# Mutating a nanobody against a TPR repeat protein

A lysine on one of the target's helices placed a positive charge at a site it shared with aspartates, isoleucines and tyrosines. That target was a tetratricopeptide TPR_1 repeat-containing protein from Hallella multisaccharivorax, possibly just one domain of it, and the binder was a nanobody.

Target sequence: MGNMLLNEKKNTEDALKYFNKVLEYHPDNAVALANIGVAMTKQSNYDDAIIFFAKSIKADSKYANGYHGLALCYYNLQDYQKAFDISQDGLHKSVMSPENPNVYSQLCQLSINSAQHIVKNTDYSEVRNSIIDEL

Starting nanobody: EVQLVESGGGLVQPGGSLRLSCVGSGRFSRSDPVGWYRQAPGQEPEFLARITASGRTEYADSVKGRFTISRDLAKSTVYLQMDYLKPEDTAVYYCNAIDDYYDEEAWGQGTQVTVSS

Co-folded model of the target and the binder:
């Protein structure tokens, strides 16, 4: 049985080489930027992954994979509010891509999972105690 | 709305220690990169330390070994522990947070640190 972990490392390194080569010719290619972010995520390098996914969204605000990748980074860092906000932006601003036909389902699921964490951690005392005394 | 509030400054003798706090609220969350800077009168601002979203730390050579940055994610607070303070460390200390997605940067109002005998 082959070592799937070793094969994943090689595939990640090959992907980085390829997409970095694409960026040499097309520095603002949103697909390349997002896929570098994915490779960084697989290496658990969330700091760099965040930067690349943010650049992907700036390069193409309609490319849904940028939003999903960025929101997933914040979700893995347990920043559920930021993960929720970014996944919602992705649902509202992006268009479905032929390269990832399930991206909207992924954004929906990430938004739901993030919201569930937010609700569990919410201090309900932050709900304003303002009472409308208009009676 | 984004707000950062520094605290923990004050008067300390040379060789003493202080711990500064930077508390964030609003859009700036517990995972935003946070840096510490200082500015003495008539000087340009100086970078001191940064902590990244994943918790990696960076230090300016001028304070490496004396200053330690750390983060309490649950309290949305970043600390700067300052040891072996010198008169040259006298300045107003500011924290700064960066949100790469919204392309936003926030600064606190500053806290005074005075190192004098």
């Amino acid at each position: 049985m082959g070592n799937m972990l070793l094969n994943e490392k090689k595939n990640t390194e090959d992907a980085l080489k390829y997409f970095n080569k694409v960026l040499e010719y097309h520095p603002d290619n949103a697909v390349a930027l997002a896929n570098i972010g994915v490779a960084m995520t697989k290496q658990s390098n969330y700091d760099d992954a965040i930067i690349f996914f943010a650049k992907s969204i700036k390069a193409d605000s309609k490319y849904a994979n940028g939003y999903h990748g960025l929101a997933l980074c914040y979700y893995n860092l347990q920043d559920y509010q930021k993960a929720f906000d970014i996944s919602q932006d992705g649902l509202h601003k992006s268009v479905m891509s032929p390269e990832n036909p399930n991206v909207y389902s992924q954004l929906c699921q990430l938004s739901i999972n993030s919201a569930q964490h937010i609700v569990k951690n919410t201090d309900y005392s932050e709900v304003r105690n303002s009472i409308i005394d208009e009676l | 709305e984004v707000q950062l509030v520094e605290s923990g400054g004050g008067l300390v003798q040379p060789g003493g220690s202080l711990r500064l706090s930077c508390v964030g609220s609003g859009r700036f969350s517990r995972s935003d990169p946070v840096g510490w800077y200082r500015q003495a009168p008539g000087q340009e601002p100086e970078f001191l330390a940064r902590i990244t979203a994943s918790g990696r730390t960076e230090y300016a050579d001028s304070v490496k070994g004396r200053f330690t940055i750390s983060r309490d994610l649950a309290k949305s607070t970043v600390y700067l522990q300052m040891d072996y303070l010198k008169p040259e460390d006298t300045a107003v200390y500011y924290c700064n947070a960066i949100d790469d997605y919204y392309d936003e940067e926030a600064w606190g109002q500053g806290t005074q640190v005075t190192v004098s005998s």

All structures and binding effects here came from computation, not experiment. Numbering runs sequentially along each chain, not by an antibody scheme. Mutations always refer to the nanobody. Each variant was built on the running best, initially the starting design, and its mutations were kept only if it did better.

## S29D, R30E and A53V

In CDR1, S29 had no steady contact and R30 grazed target D79, while the backbone of A53 in CDR2 hydrogen-bonded to target D47. Together, S29D, R30E and A53V were predicted to weaken binding greatly. V53 kept the bond and added packing on target I50 and L77, but E30 made no lasting contact and D29 lay near target D79. Repulsion between those aspartates may have contributed.

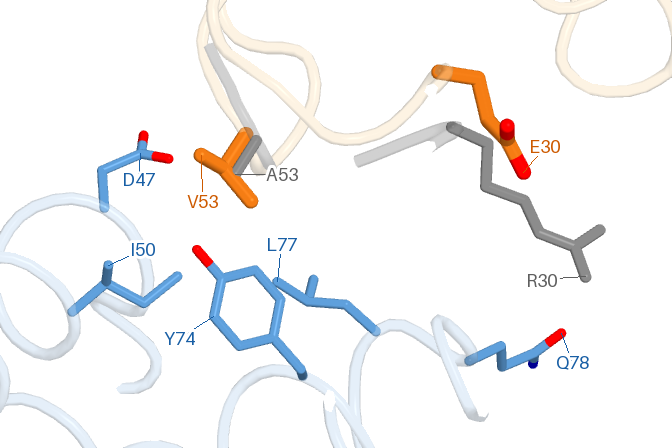
A53V and R30E with target D47, I50, Y74, L77 and Q78, showing old side chains in gray, new ones in orange and target residues in blue. Throughout, dashed lines are the polar contacts of just the one model drawn; the text follows the consensus of the predictions, so the two can differ.

## A53F

A53F put a large aromatic ring on the alanine whose backbone bonded to target D47. The prediction marked it as strongly affinity-reducing. No reliable binding pose emerged, so crowding by the ring was only a possible explanation.

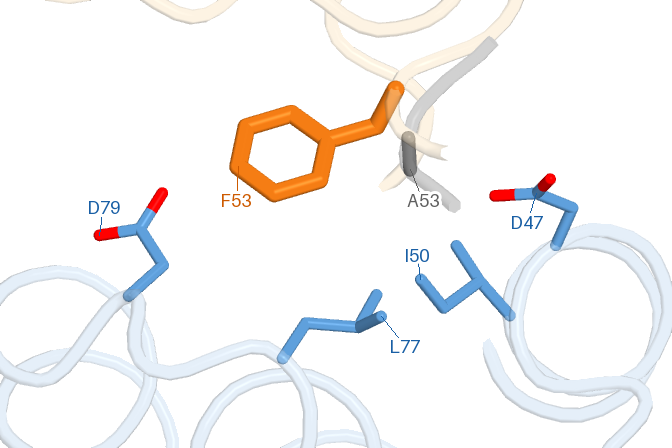
A53F with target D47, I50, L77 and D79.

## S31D

S31 in CDR1 rested against target D79 and hydrogen-bonded to it. Judged against the running best, the S31D variant's modelled hold was looser. D31 packed on target Y74, and S29 gained contact with target K82, but a hydrogen bond to D79 had given way to a probably repulsive pairing of negative charges.

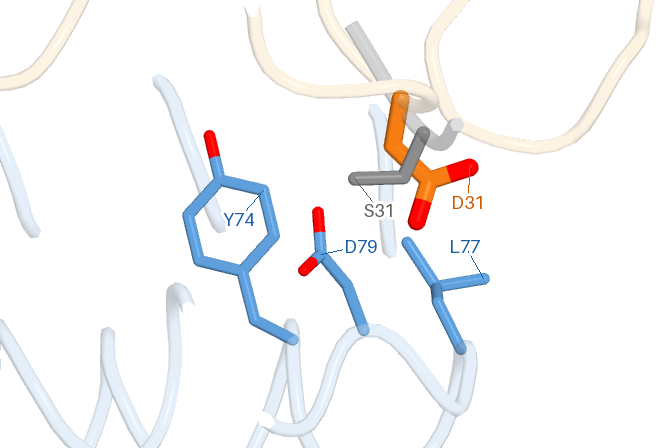
S31D with target Y74, L77 and D79.

## S29P, R30Q and R56P

S29 had no stable partner, R30 brushed target D79, and R56 in CDR2 brushed target D47. Combining S29P, R30Q and R56P sharply weakened predicted binding. Contacts at these positions stayed much the same, and S31 gained packing on target Y74, which did not explain the loss. The prolines may have constrained the loops unfavorably.

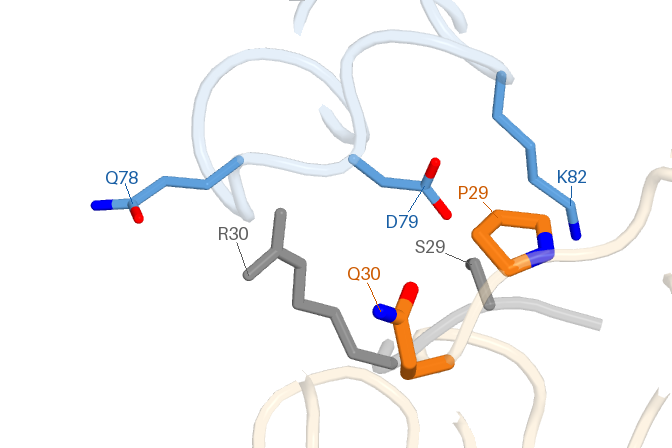
R30Q and S29P with target Q78, D79 and K82.

## S31G

S31G removed the serine side chain that lay against target D79. Its computed effect was roughly affinity-neutral, and the serine was retained. G31 still hydrogen-bonded to D79 through its backbone. This suggested that the hydroxyl was dispensable and that S31D had suffered from its added charge.

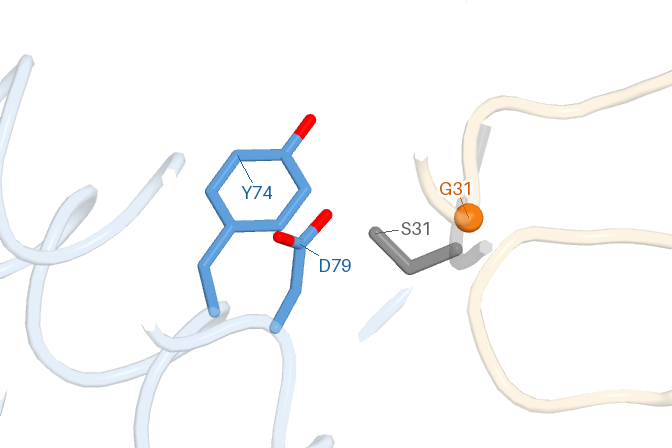
S31G with target Y74 and D79.

## D32H, A53F and Y102R

D32 in CDR1 formed a salt bridge with target K82, A53 bonded to target D47, and Y102 in CDR3 skimmed target D85 and D89. With D32H, A53F and Y102R, the predicted grip was looser than the running best's.

H32 and R102 made only marginal contact, and nanobody D99 also lost its bridge to K82. F53 kept the backbone bond and packed on target L77, while S31 reached target Y74 and R56 bridged to target D48. Given its result alone, A53F was a plausible cause.

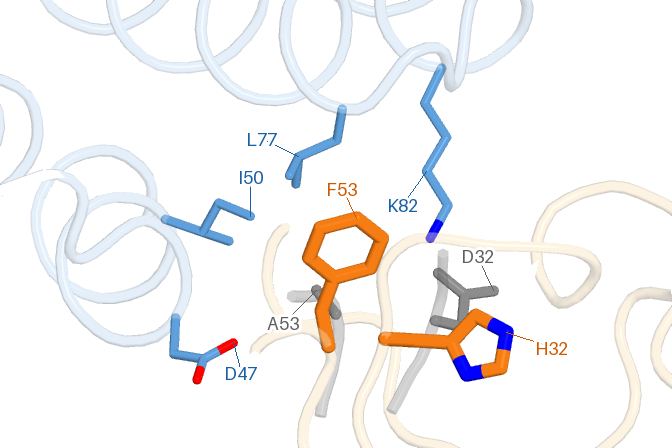
A53F and D32H with target D47, I50, L77 and K82.

## R27K

R27 in CDR1 made only glancing contact with target K82. R27K was predicted to leave binding essentially unchanged and was not kept. The lysine was equally peripheral, so exchanging one positive side chain for another probably altered little.

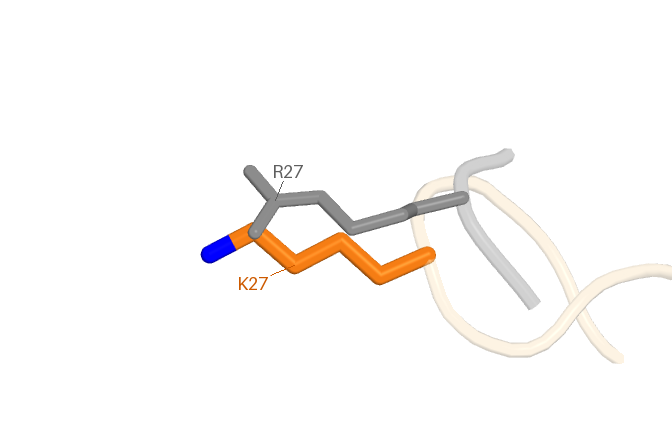
R27K, with no target residue near enough to be drawn.

## D32H

D32H by itself replaced the aspartate that formed a salt bridge with target K82. It came out as affinity-enhancing in the model and became the running best. H32 scarcely touched K82, so its own contacts did not explain the gain.

In this design, R30 packed on target D79 and K82, S31 also reached target Y74 and K82, and R56 bridged to target D47. The loops may have settled more favorably, with nanobody D99 still pairing with K82.

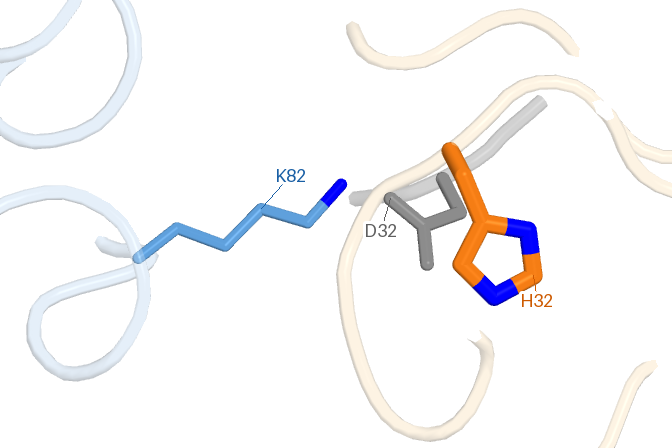
D32H with target K82.

## R30K, S31Y and R56H

R30 and S31 both engaged target D79 and K82, and R56 formed a salt bridge with target D47. Against the D32H design, the variant with R30K, S31Y and R56H had a much looser computed hold.

K30 lost steady contact and H56 lost the bridge. Y31 bonded to the backbone of target L77 and packed on target Q78 and D79, while H32 bonded to K82. These additions apparently could not replace the arginine contacts and the serine's hydrogen bonds.

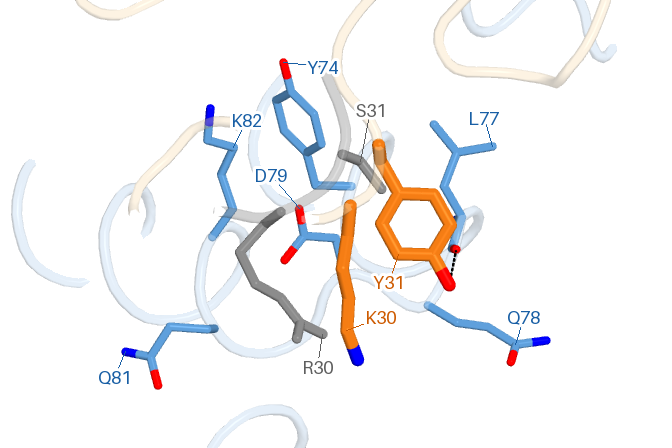
S31Y and R30K with target Y74, L77, Q78, D79 and K82.

## S54D, D99S and D100G

S54 in CDR2 hydrogen-bonded to target D47 and touched target L77. In CDR3, D99 paired with target K82 and D100 lay against target I50. S54D, D99S and D100G were together expected to weaken binding severely. The complex could not be modelled with confidence. Placing an acid beside D47 and removing the partner of K82 were both plausible causes.

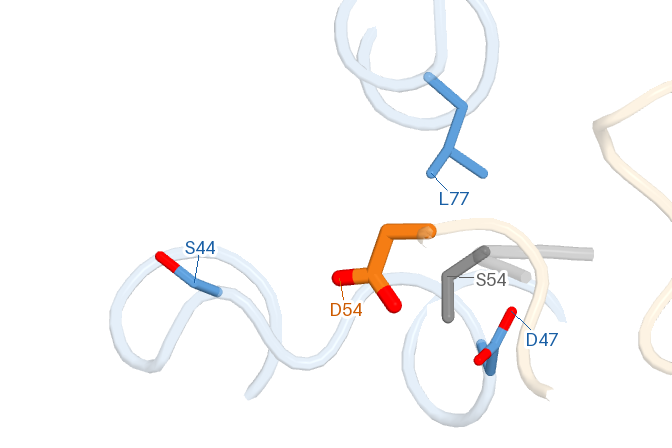
S54D with target S44, D47 and L77.

## H32Y, R56Y and Y102W

H32 grazed target K82, R56 bridged to target D47, and Y102 grazed target D89. The set H32Y, R56Y and Y102W was predicted to be heavily affinity-reducing. Y32 packed on K82, W102 remained peripheral, and the backbone of D100 bonded to target K58. Y56 could not form the salt bridge, a possible but not isolated cause.

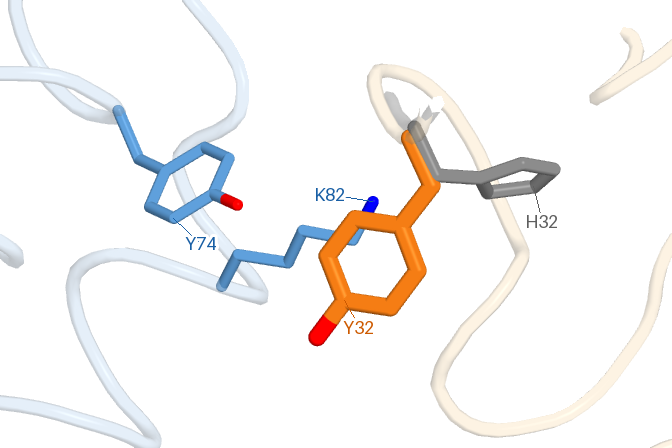
H32Y with target Y74 and K82.

## D99F

D99 supplied the running best's salt bridge to target K82. The D99F variant's modelled hold was far looser. F99 packed on the lysine and S29 gained a hydrogen bond to it, but neither offered a negative charge. This single mutation suggested that K82 needed an acidic partner at position 99.

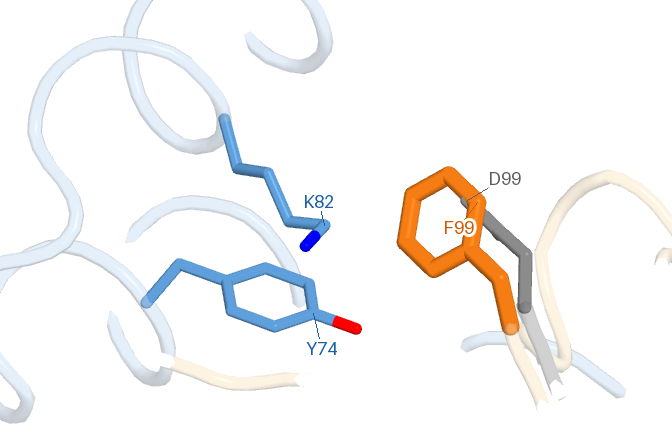
D99F with target Y74 and K82.

## Y101W

Y101 in CDR3 nestled among target I57, Y67, L70, I86 and D89, and hydrogen-bonded to D89. Y101W weakened predicted binding by a wide margin. W101 kept only the packing on L70 and I86. The larger ring probably fitted this mostly hydrophobic patch poorly, and it lacked tyrosine's hydroxyl.

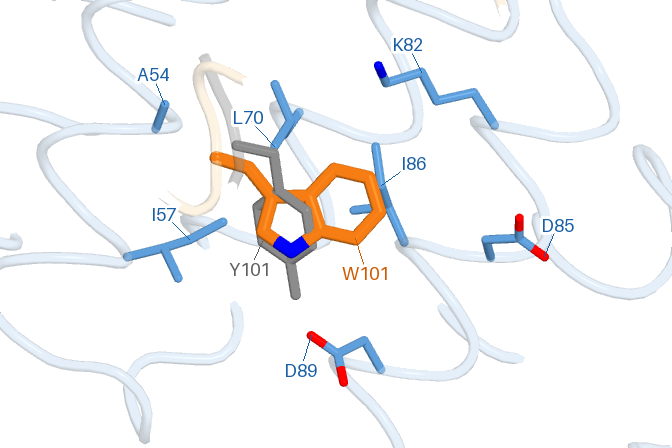
Y101W with target A54, I57, L70, I86 and D89.

## S31N, R56A and Y101L

S31 bonded to target D79 and K82, R56 paired with target D47, and Y101 spanned the hydrophobic patch. S31N, R56A and Y101L were computed to be strongly affinity-reducing as a group.

N31 kept the backbone bonds, and the backbone of D100 bonded to target K58, but A56 lost the salt bridge. L101 touched target A54, I57 and L70 while missing Y67, I86 and D89. Hydrophobicity alone seemed insufficient there, although the other mutations may have shared the blame.

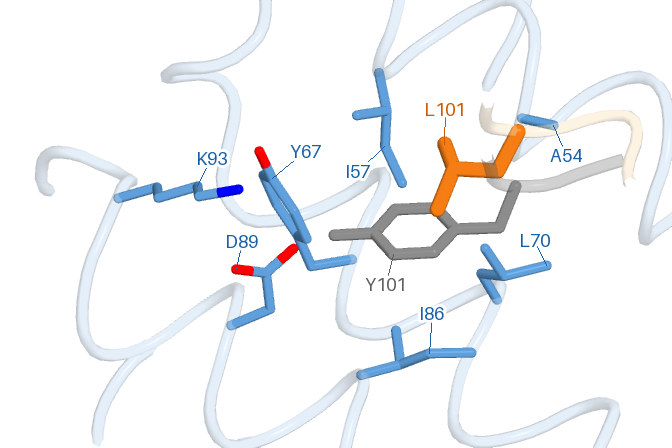
Y101L with target A54, I57, Y67, L70, I86 and D89.

## A53F, S54L and D100L

A53 and S54 hydrogen-bonded to target D47, and D100 touched target I50. With A53F, S54L and D100L, the expected hold was much looser than the running best's.

F53 packed on target L77 and L100 on I50. The backbone bonds to D47 survived, but L54 lacked the serine's side-chain bond. S31 lost its packing and backbone bond with target D79, while R27 gained a backbone bond to target K82. Bulk in CDR2 may have shifted the nanobody.

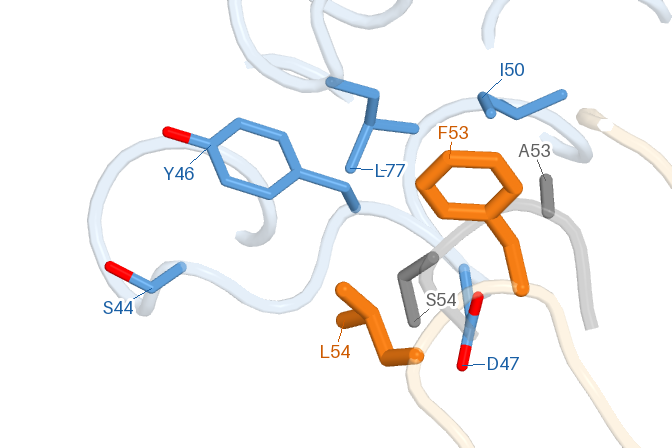
S54L and A53F with target S44, Y46, D47, I50 and L77.

## G55S, D100Y and Y102R

G55 in CDR2 had no steady contact, D100 lay on target I50, and Y102 skimmed target D89. G55S, D100Y and Y102R together strengthened predicted binding, giving a new running best. S55 still lacked a partner and R102 stayed marginal, while Y100 packed on both I50 and target I51. An aromatic ring plausibly suited those isoleucines better than a carboxylate, but no variant isolated its effect.

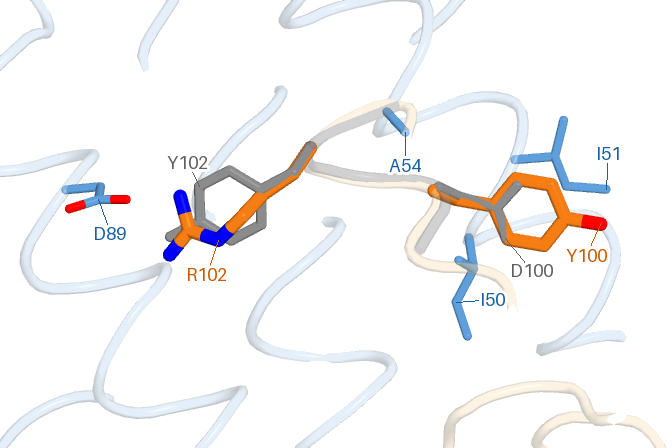
D100Y and Y102R with target I50, I51, A54 and D89.

## The final design

The overall best carried D32H, G55S, D100Y and Y102R. It was predicted to bind far better than the starting nanobody, with a confidently modelled interface.

Final nanobody: EVQLVESGGGLVQPGGSLRLSCVGSGRFSRSHPVGWYRQAPGQEPEFLARITASSRTEYADSVKGRFTISRDLAKSTVYLQMDYLKPEDTAVYYCNAIDYYRDEEAWGQGTQVTVSS

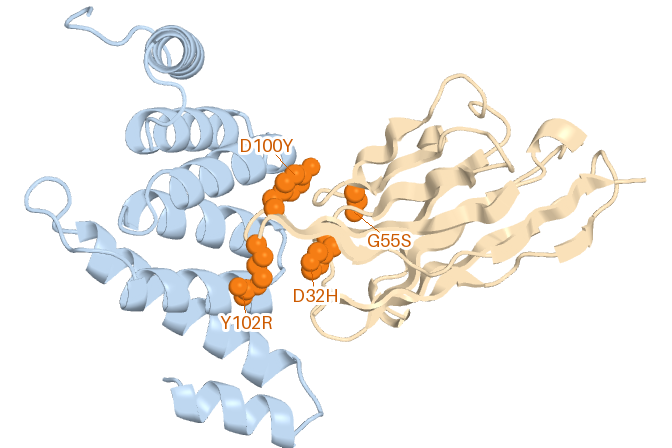
The final complex, with the target in pale blue, the nanobody in pale orange and the side chains that differ from the start as orange spheres.

## What the predictions favored

The clearest preferences were in CDR3: tyrosine at 101, to cover target I57, Y67, L70 and I86 and bond to D89, and aspartate at 99, to pair with target K82. Nanobody D103 formed another salt bridge, with target K58, but was never varied. Tyrosine at 100 appeared to suit target I50 and I51, although it was tested only alongside other mutations.

Target D47 was held by the small CDR2 residues T52, A53 and S54 and by the positive charge of R56. Every variant that replaced A53, S54 or R56 fared worse, mostly in combinations. In CDR1, the predictions favored serine or glycine at 31 beside target D79, and histidine over aspartate at 32.

They disfavored acids next to target D79, a bulky ring at 53, and trading the D99 salt bridge or the fit of Y101 for hydrophobic contact alone.